# Side-chain swaps in a minibinder for HPr

The target is HPr from Desulfovibrionales, a small phosphocarrier protein of the bacterial phosphotransferase system. The binding site is formed mainly by two helical stretches and their neighbouring loops, and the binder is an 85-residue helical miniprotein.

Target sequence: MNTTDAITKQVYIRNELGLHARPAAQIAQEAAKFSAHIKLKVGDMEADAKSVLDILSLAAARGKSITLQAHGQDAEKAVGHLERFFLDGFGES

Starting binder: SMRRRIAREVRETLRDAKRAARNPNIDKRRVARNLRRLHRMLRRLVRETDDPLDRQALRMVMREIVGVAKSVLGPGGVAGFSFDQ

Computed backbone of the complex, before any changes:
């Protein structure tokens, strides 16, 4: 098993309110569907994508670039799934 | 906005809690008080929020705050701690 290789993508905050409670909760729920370890990184800060509190602590606003990183057996699927969620603006304007 | 205020308060509180977890010399009583204050703020916000998805998300945040309090304070430190006023 090749668990040391991380799958990485850049994603962007598209919705007006950024990573507030609702999208943070939705991200955590979607990330929980995968066994991979998934991180969101902004500058020196990082968050466990399965933790609503960690995601909120990033305080990422509209237009912010986030590094989405995962490692594990389903890491590629996890990154692809979450990338689409970011592209959709979390279903918000 | 209220949503941005919540995010800032969570970030500050979680940063302090993480430092307290890494360093046993950090005063955990202040961290506990800040967690309780944040939980009360979120509880009030849930009562004032009509959107069911927003309410559900806020309740998820509150549950994680309880978990952080247990992790930082241990069983003895949580004994007098109540979120269910």
């Amino acid at each position: 098993m090749n668990t040391t290789d991380a799958i990485t993508k850049q994603v962007y905050i598209r919705n007006e309110l950024g990573l507030h409670a609702r999208p943070a909760a939705q991200i955590a729920q979607e990330a929980a569907k995968f066994s991979a370890h998934i991180k969101l990184k902004v500058g020196d800060m990082e968050a466990d994508a399965k933790s609503v509190l960690d995601i909120l602590s990033l305080a990422a606003a509209r237009g912010k670039s986030i590094t989405l990183q995962a490692h594990g057996q389903d890491a590629e699927k996890a990154v692809g799934h979450l990338e689409r969620f970011f592209l959709d603006g979390f279903g918000e304007s | 906005s209220m949503r941005r205020r919540i995010a800032r308060e969570v970030r500050e509180t979680l940063r302090d809690a993480k430092r307290a977890a890494r360093n046993p010399n950090i005063d955990k009583r202040r961290v506990a008080r800040n967690l309780r204050r944040l939980h009360r703020m979120l509880r009030r916000l849930v009562r004032e929020t009509d959107d069911p998805l927003d309410r559900q998300a806020l309740r998820m945040v509150m549950r994680e705050i309880v978990g952080v309090a247990k992790s930082v304070l241990g069983p003895g430190g949580v004994a007098g701690f109540s979120f269910d006023q």

Binder helix 1 lies against target L17, H20, L53, L56 and S57, while helix 3 meets A21, R22, A25, Q29 and the region from S51 to L56. Salt bridges link binder D51 and D54 to target R22, and binder K18 to target D54.

Every structure and every effect on binding here comes from computation, not experiment. Each candidate makes one swap in the binder and is compared with the baseline, the best design up to that point.

## R11→L

Does R11→L weaken or strengthen the association with HPr?

Prediction: It weakens it greatly.

On helix 1, leucine rests against target S57 as arginine does, but binder V61 loses its contact with target L56. A branched, greasy side chain may be a poor substitute for a long, charged one beside this polar serine.

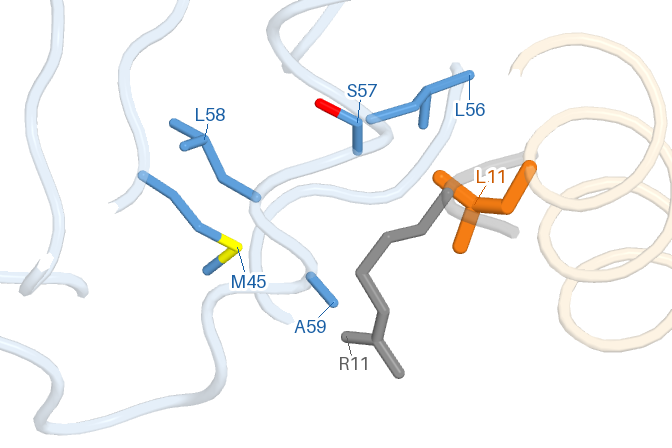
R11→L near target M45 and S57, with the old side chain gray, the new one orange and target residues blue. The close-ups each come from a single predicted structure, whose polar contacts are dashed; some don't hold up in repeat predictions, and the text doesn't count them.

## A57→L

What does A57→L mean for binding?

Prediction: Sharply reduced binding.

Binder A57, on helix 3, sits against target A21. With leucine there, the complex has no reliable modelled arrangement. Two alanines let helices approach closely, so the likely trouble is lack of room.

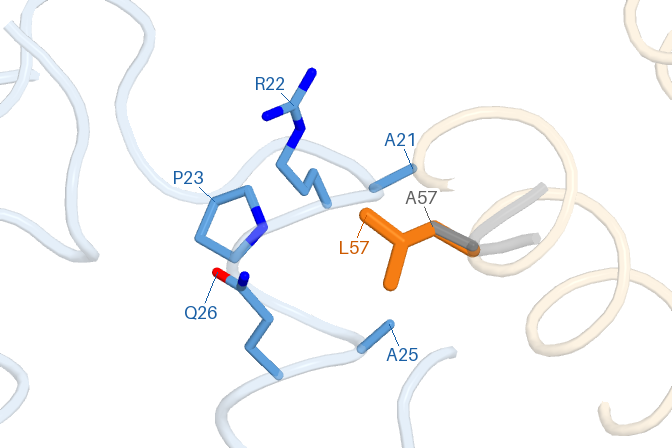
A57→L laid onto the baseline's pose, near target A21, R22 and A25.

## V61→L

Would V61→L make the binder hold HPr any differently?

Prediction: Yes, more weakly.

Valine at this helix 3 position contacts target L56, and leucine reaches V52 and L53 as well. Touching more residues need not mean fitting better: the longer side chain may crowd this hydrophobic patch.

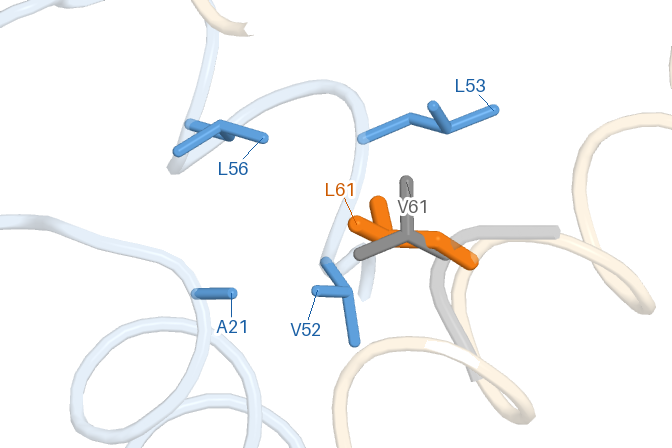
V61→L among target V52, L53 and L56.

## R11→V

Does the R11→V candidate bind less well than the baseline?

Prediction: Yes, less well.

Valine keeps the contact with target S57, and binder V61 again parts from target L56. The penalty is milder than with leucine, but both results suggest that hydrophobic branches suit position 11 poorly.

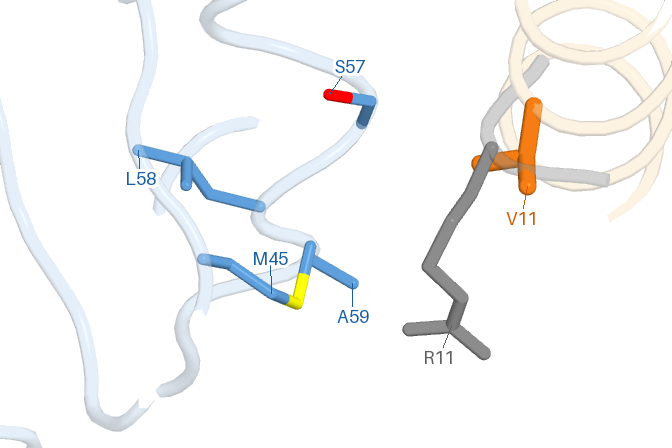
R11→V near target M45, S57 and A59.

## A57→E

Is A57→E an improvement in binding?

Prediction: No, a large regression.

Alanine's snug contact with target A21 gives way to an uncertain placement of the binder. Target R22 is nearby and could in principle pair with glutamate, but the extra bulk probably matters more.

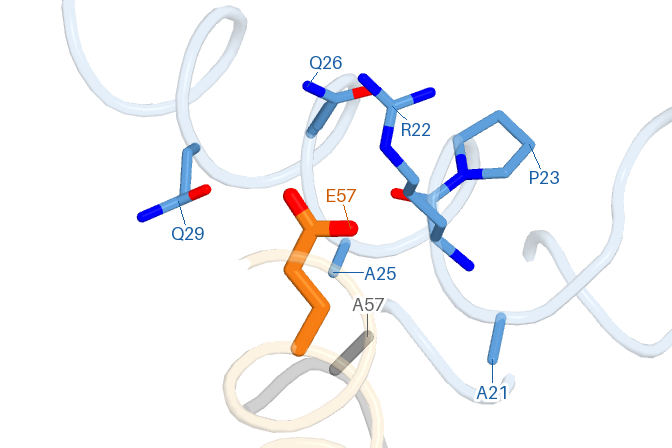
A57→E near target A21, R22 and Q26.

## V61→E

Is the V61→E version a better binder than the baseline?

Prediction: No, it is a much poorer one.

Valine lies against target L56, whereas the glutamate candidate finds no convincing pose. Burying a charge among hydrophobic side chains is costly, which plausibly adds to any crowding.

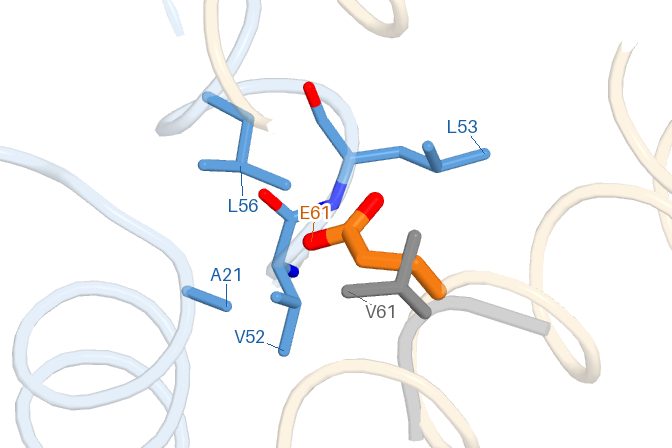
V61→E laid onto the baseline's pose, near target V52, L53 and L56.

## E64→L

Does E64→L tighten or loosen the binder's hold?

Prediction: It loosens it severely.

Binder E64, on helix 3, hydrogen-bonds to target S51 and the backbone of V52 and L53, and nestles against those same residues. This looks like a carboxylate capping the exposed amides at the start of a helix. Leucine cannot accept hydrogen bonds, and no dependable pose emerges.

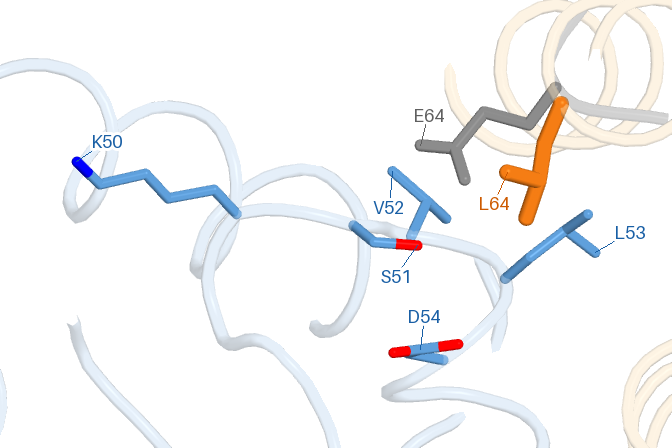
E64→L laid onto the baseline's pose, near target S51, V52 and L53.

## A57→M

How does A57→M affect binding?

Prediction: Binding is greatly reduced.

Methionine is unbranched and flexible, yet putting it opposite target A21 also leaves the binder's position unresolved. Three chemically different replacements fare alike, which points to size as the shared problem.

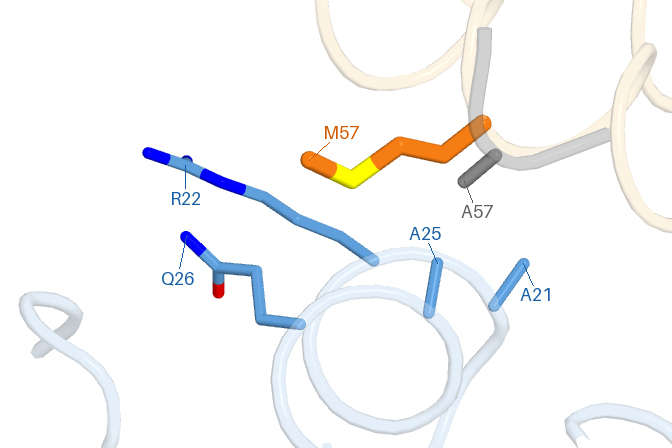
A57→M near target A21, R22 and A25.

## M60→L

Would M60→L change how well the binder binds?

Prediction: No, essentially not.

From helix 3, methionine lies across target A25, Q29 and V52, which leucine only grazes. Elsewhere, binder R11 picks up a contact with target M45. The changes may offset each other, or close packing at position 60 may matter little. The baseline keeps methionine.

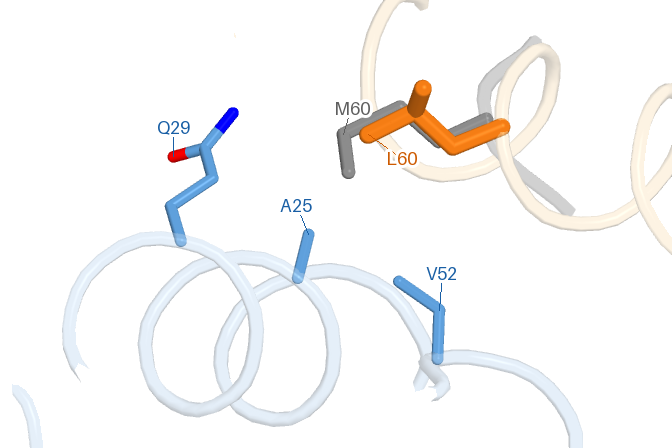
M60→L facing target A25, Q29 and V52.

## E64→W

Does the E64→W candidate bind HPr less well?

Prediction: Yes, far less well.

Tryptophan offers plenty of surface but cannot reproduce glutamate's hydrogen bonds to target S51, V52 and L53. As with leucine, the binder has no trustworthy placement, suggesting that hydrophobic bulk cannot replace this polar anchor.

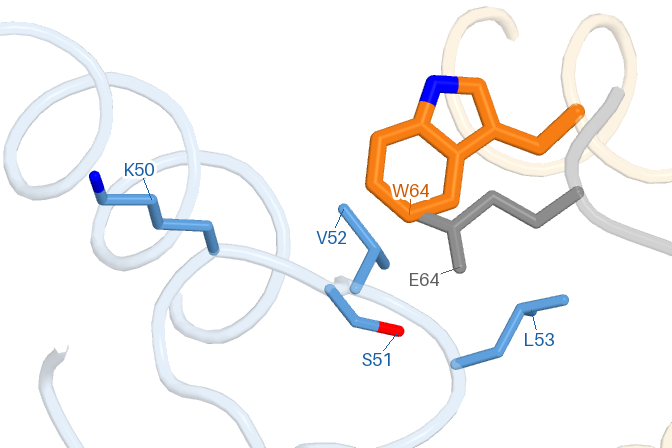
E64→W near target S51, V52 and L53.

## V68→S

Does V68→S improve binding?

Prediction: No, it is a step backward.

Further along helix 3, valine and serine both just brush target L53, so the contacts do not explain the drop. Serine's polarity or its modest tendency to form helices might contribute.

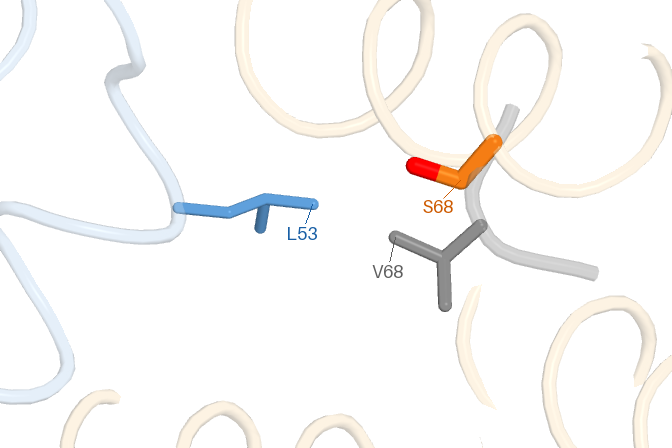
V68→S beside target L53.

## R11→K

Does R11→K make a better binder?

Prediction: Yes, it makes a better one.

Lysine keeps the contact with target S57 and adds M45. Unlike leucine and valine, it preserves a long chain and a positive charge, and its slimmer tip may fit more easily than arginine's. The M45 contact may not be the whole reason, since it also appears with M60→L for no net gain. K11 joins the baseline.

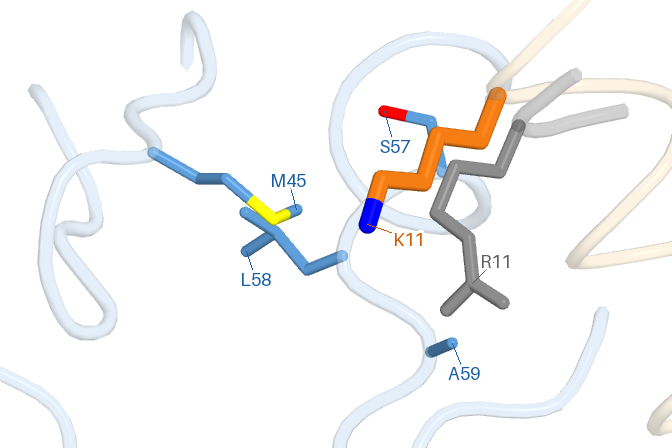
R11→K near target M45, S57 and A59.

## R63→H

Does R63→H strengthen or weaken the association?

Prediction: It does neither.

Although position 63 adjoins E64 on helix 3, neither arginine nor histidine makes a lasting contact with HPr. That probably explains the indifference, and the baseline keeps arginine.

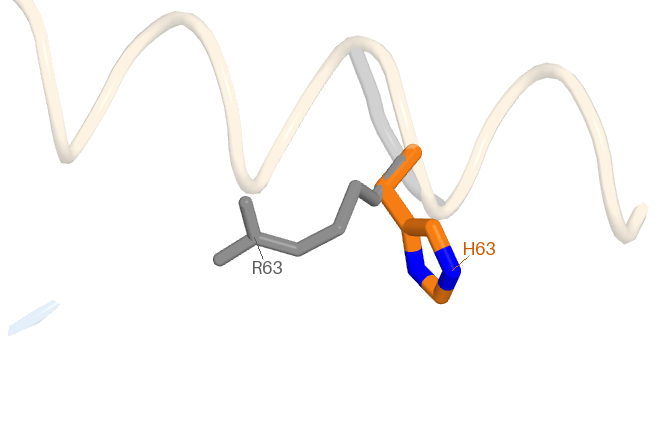
R63→H, with no target residue close enough to draw.

## I65→V

What is the consequence of I65→V for binding?

Prediction: Binding is essentially unaltered.

Isoleucine on helix 3 leans on target L53, and so does valine, which is one carbon smaller. That carbon seems dispensable, but removing it brings no advantage, so I65 stays.

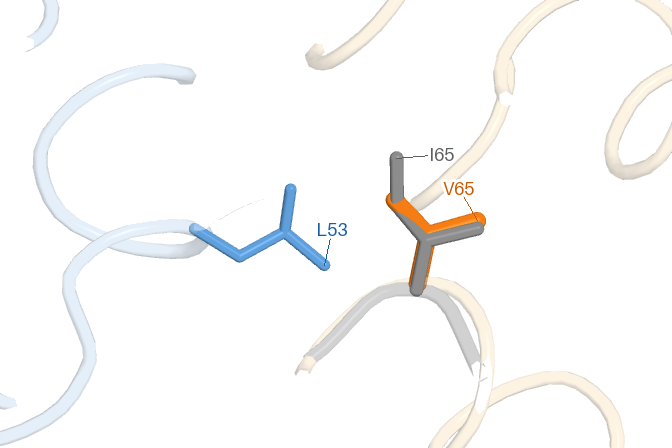
I65→V beside target L53.

## I65→E

Would I65→E leave the binder binding any differently?

Prediction: No, it binds about the same.

Glutamate makes only glancing contact with target L53, where isoleucine sits firmly. The contrast with V61→E suggests that position 65 lies at the rim, where a charge can stay in water. The baseline is unchanged.

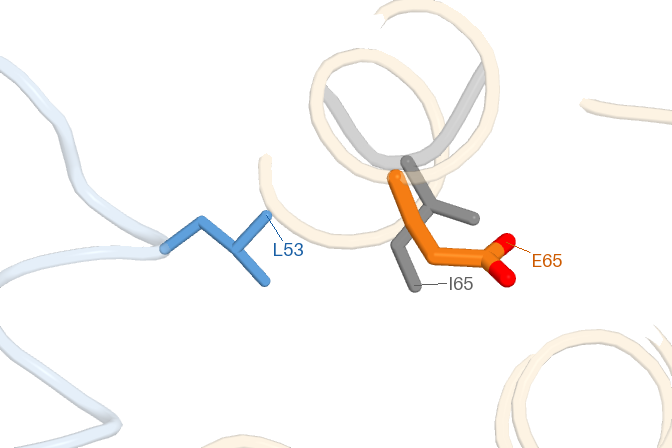
I65→E beside target L53.

## L58→Y

Does the L58→Y candidate bind less well than the baseline?

Prediction: No, it binds better.

Leucine on helix 3 scarcely reaches target A21, while tyrosine settles against it. The ring probably fills a gap, so the same target alanine can accept bulk from position 58 but apparently not from 57. Y58 is carried forward with K11.

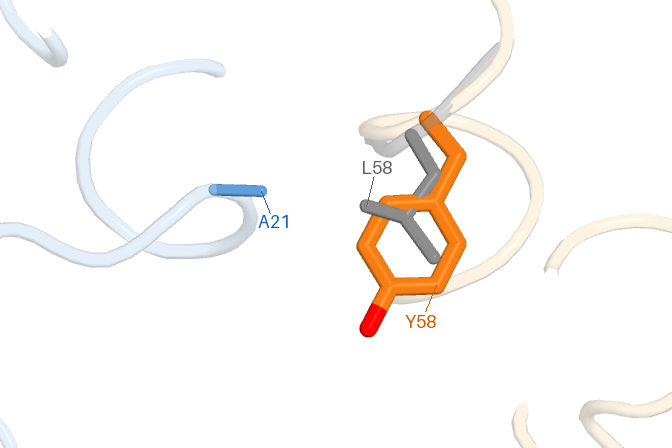
L58→Y beside target A21.

## V68→Y

Is V68→Y an improvement on the baseline?

Prediction: Yes, an improvement.

Tyrosine turns valine's faint touch on target L53 into real packing, although the salt bridge between binder K18 and target D54 disappears. Covering the leucine seems worth more than that ion pair, and it fits the opposite result with the smaller serine. Y68 is kept.

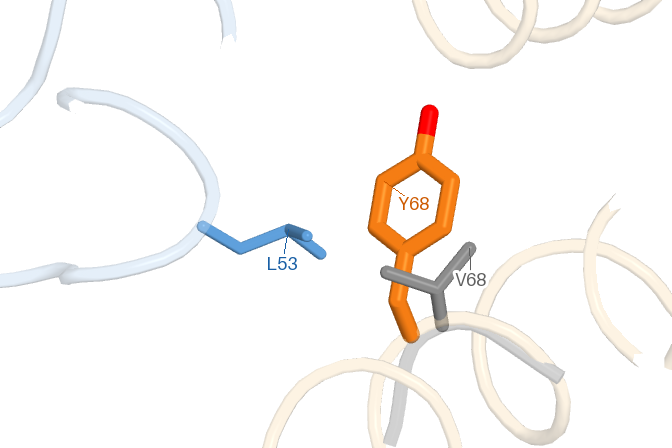
V68→Y beside target L53.

## The resulting design: R11→K/L58→Y/V68→Y

The best design overall carries these three swaps. It is predicted to bind far better than the starting binder, and its interface is modelled with confidence.

Final binder: SMRRRIAREVKETLRDAKRAARNPNIDKRRVARNLRRLHRMLRRLVRETDDPLDRQAYRMVMREIVGYAKSVLGPGGVAGFSFDQ

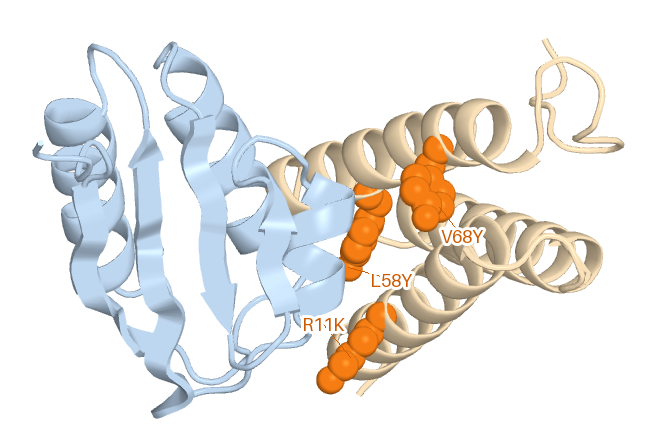
The final complex, with HPr pale blue, the binder pale orange and the changed side chains as orange spheres.

## What HPr wants from a binder

The predictions favor a closely fitted core on helix 3: a tiny alanine at 57 opposite target A21, a compact hydrophobic valine at 61 against V52 and L56, and glutamate at 64 to hydrogen-bond with S51 and the adjoining backbone. They argue against larger side chains at 57, extra length or a negative charge at 61, and hydrophobic replacements at 64.

Around that core, they favor aromatic rings where a smaller side chain falls short, with tyrosine at 58 reaching target A21 and at 68 covering L53. Serine at 68 is best avoided. At 11, lysine is preferred over arginine, and both over leucine or valine. Positions 60, 63 and 65 tolerate the swaps tried.

The final model also has binder R3 against target L17 and H20, V10 and L14 against target L53, and D51 paired with target R22. These positions are never varied, so their preferences remain open.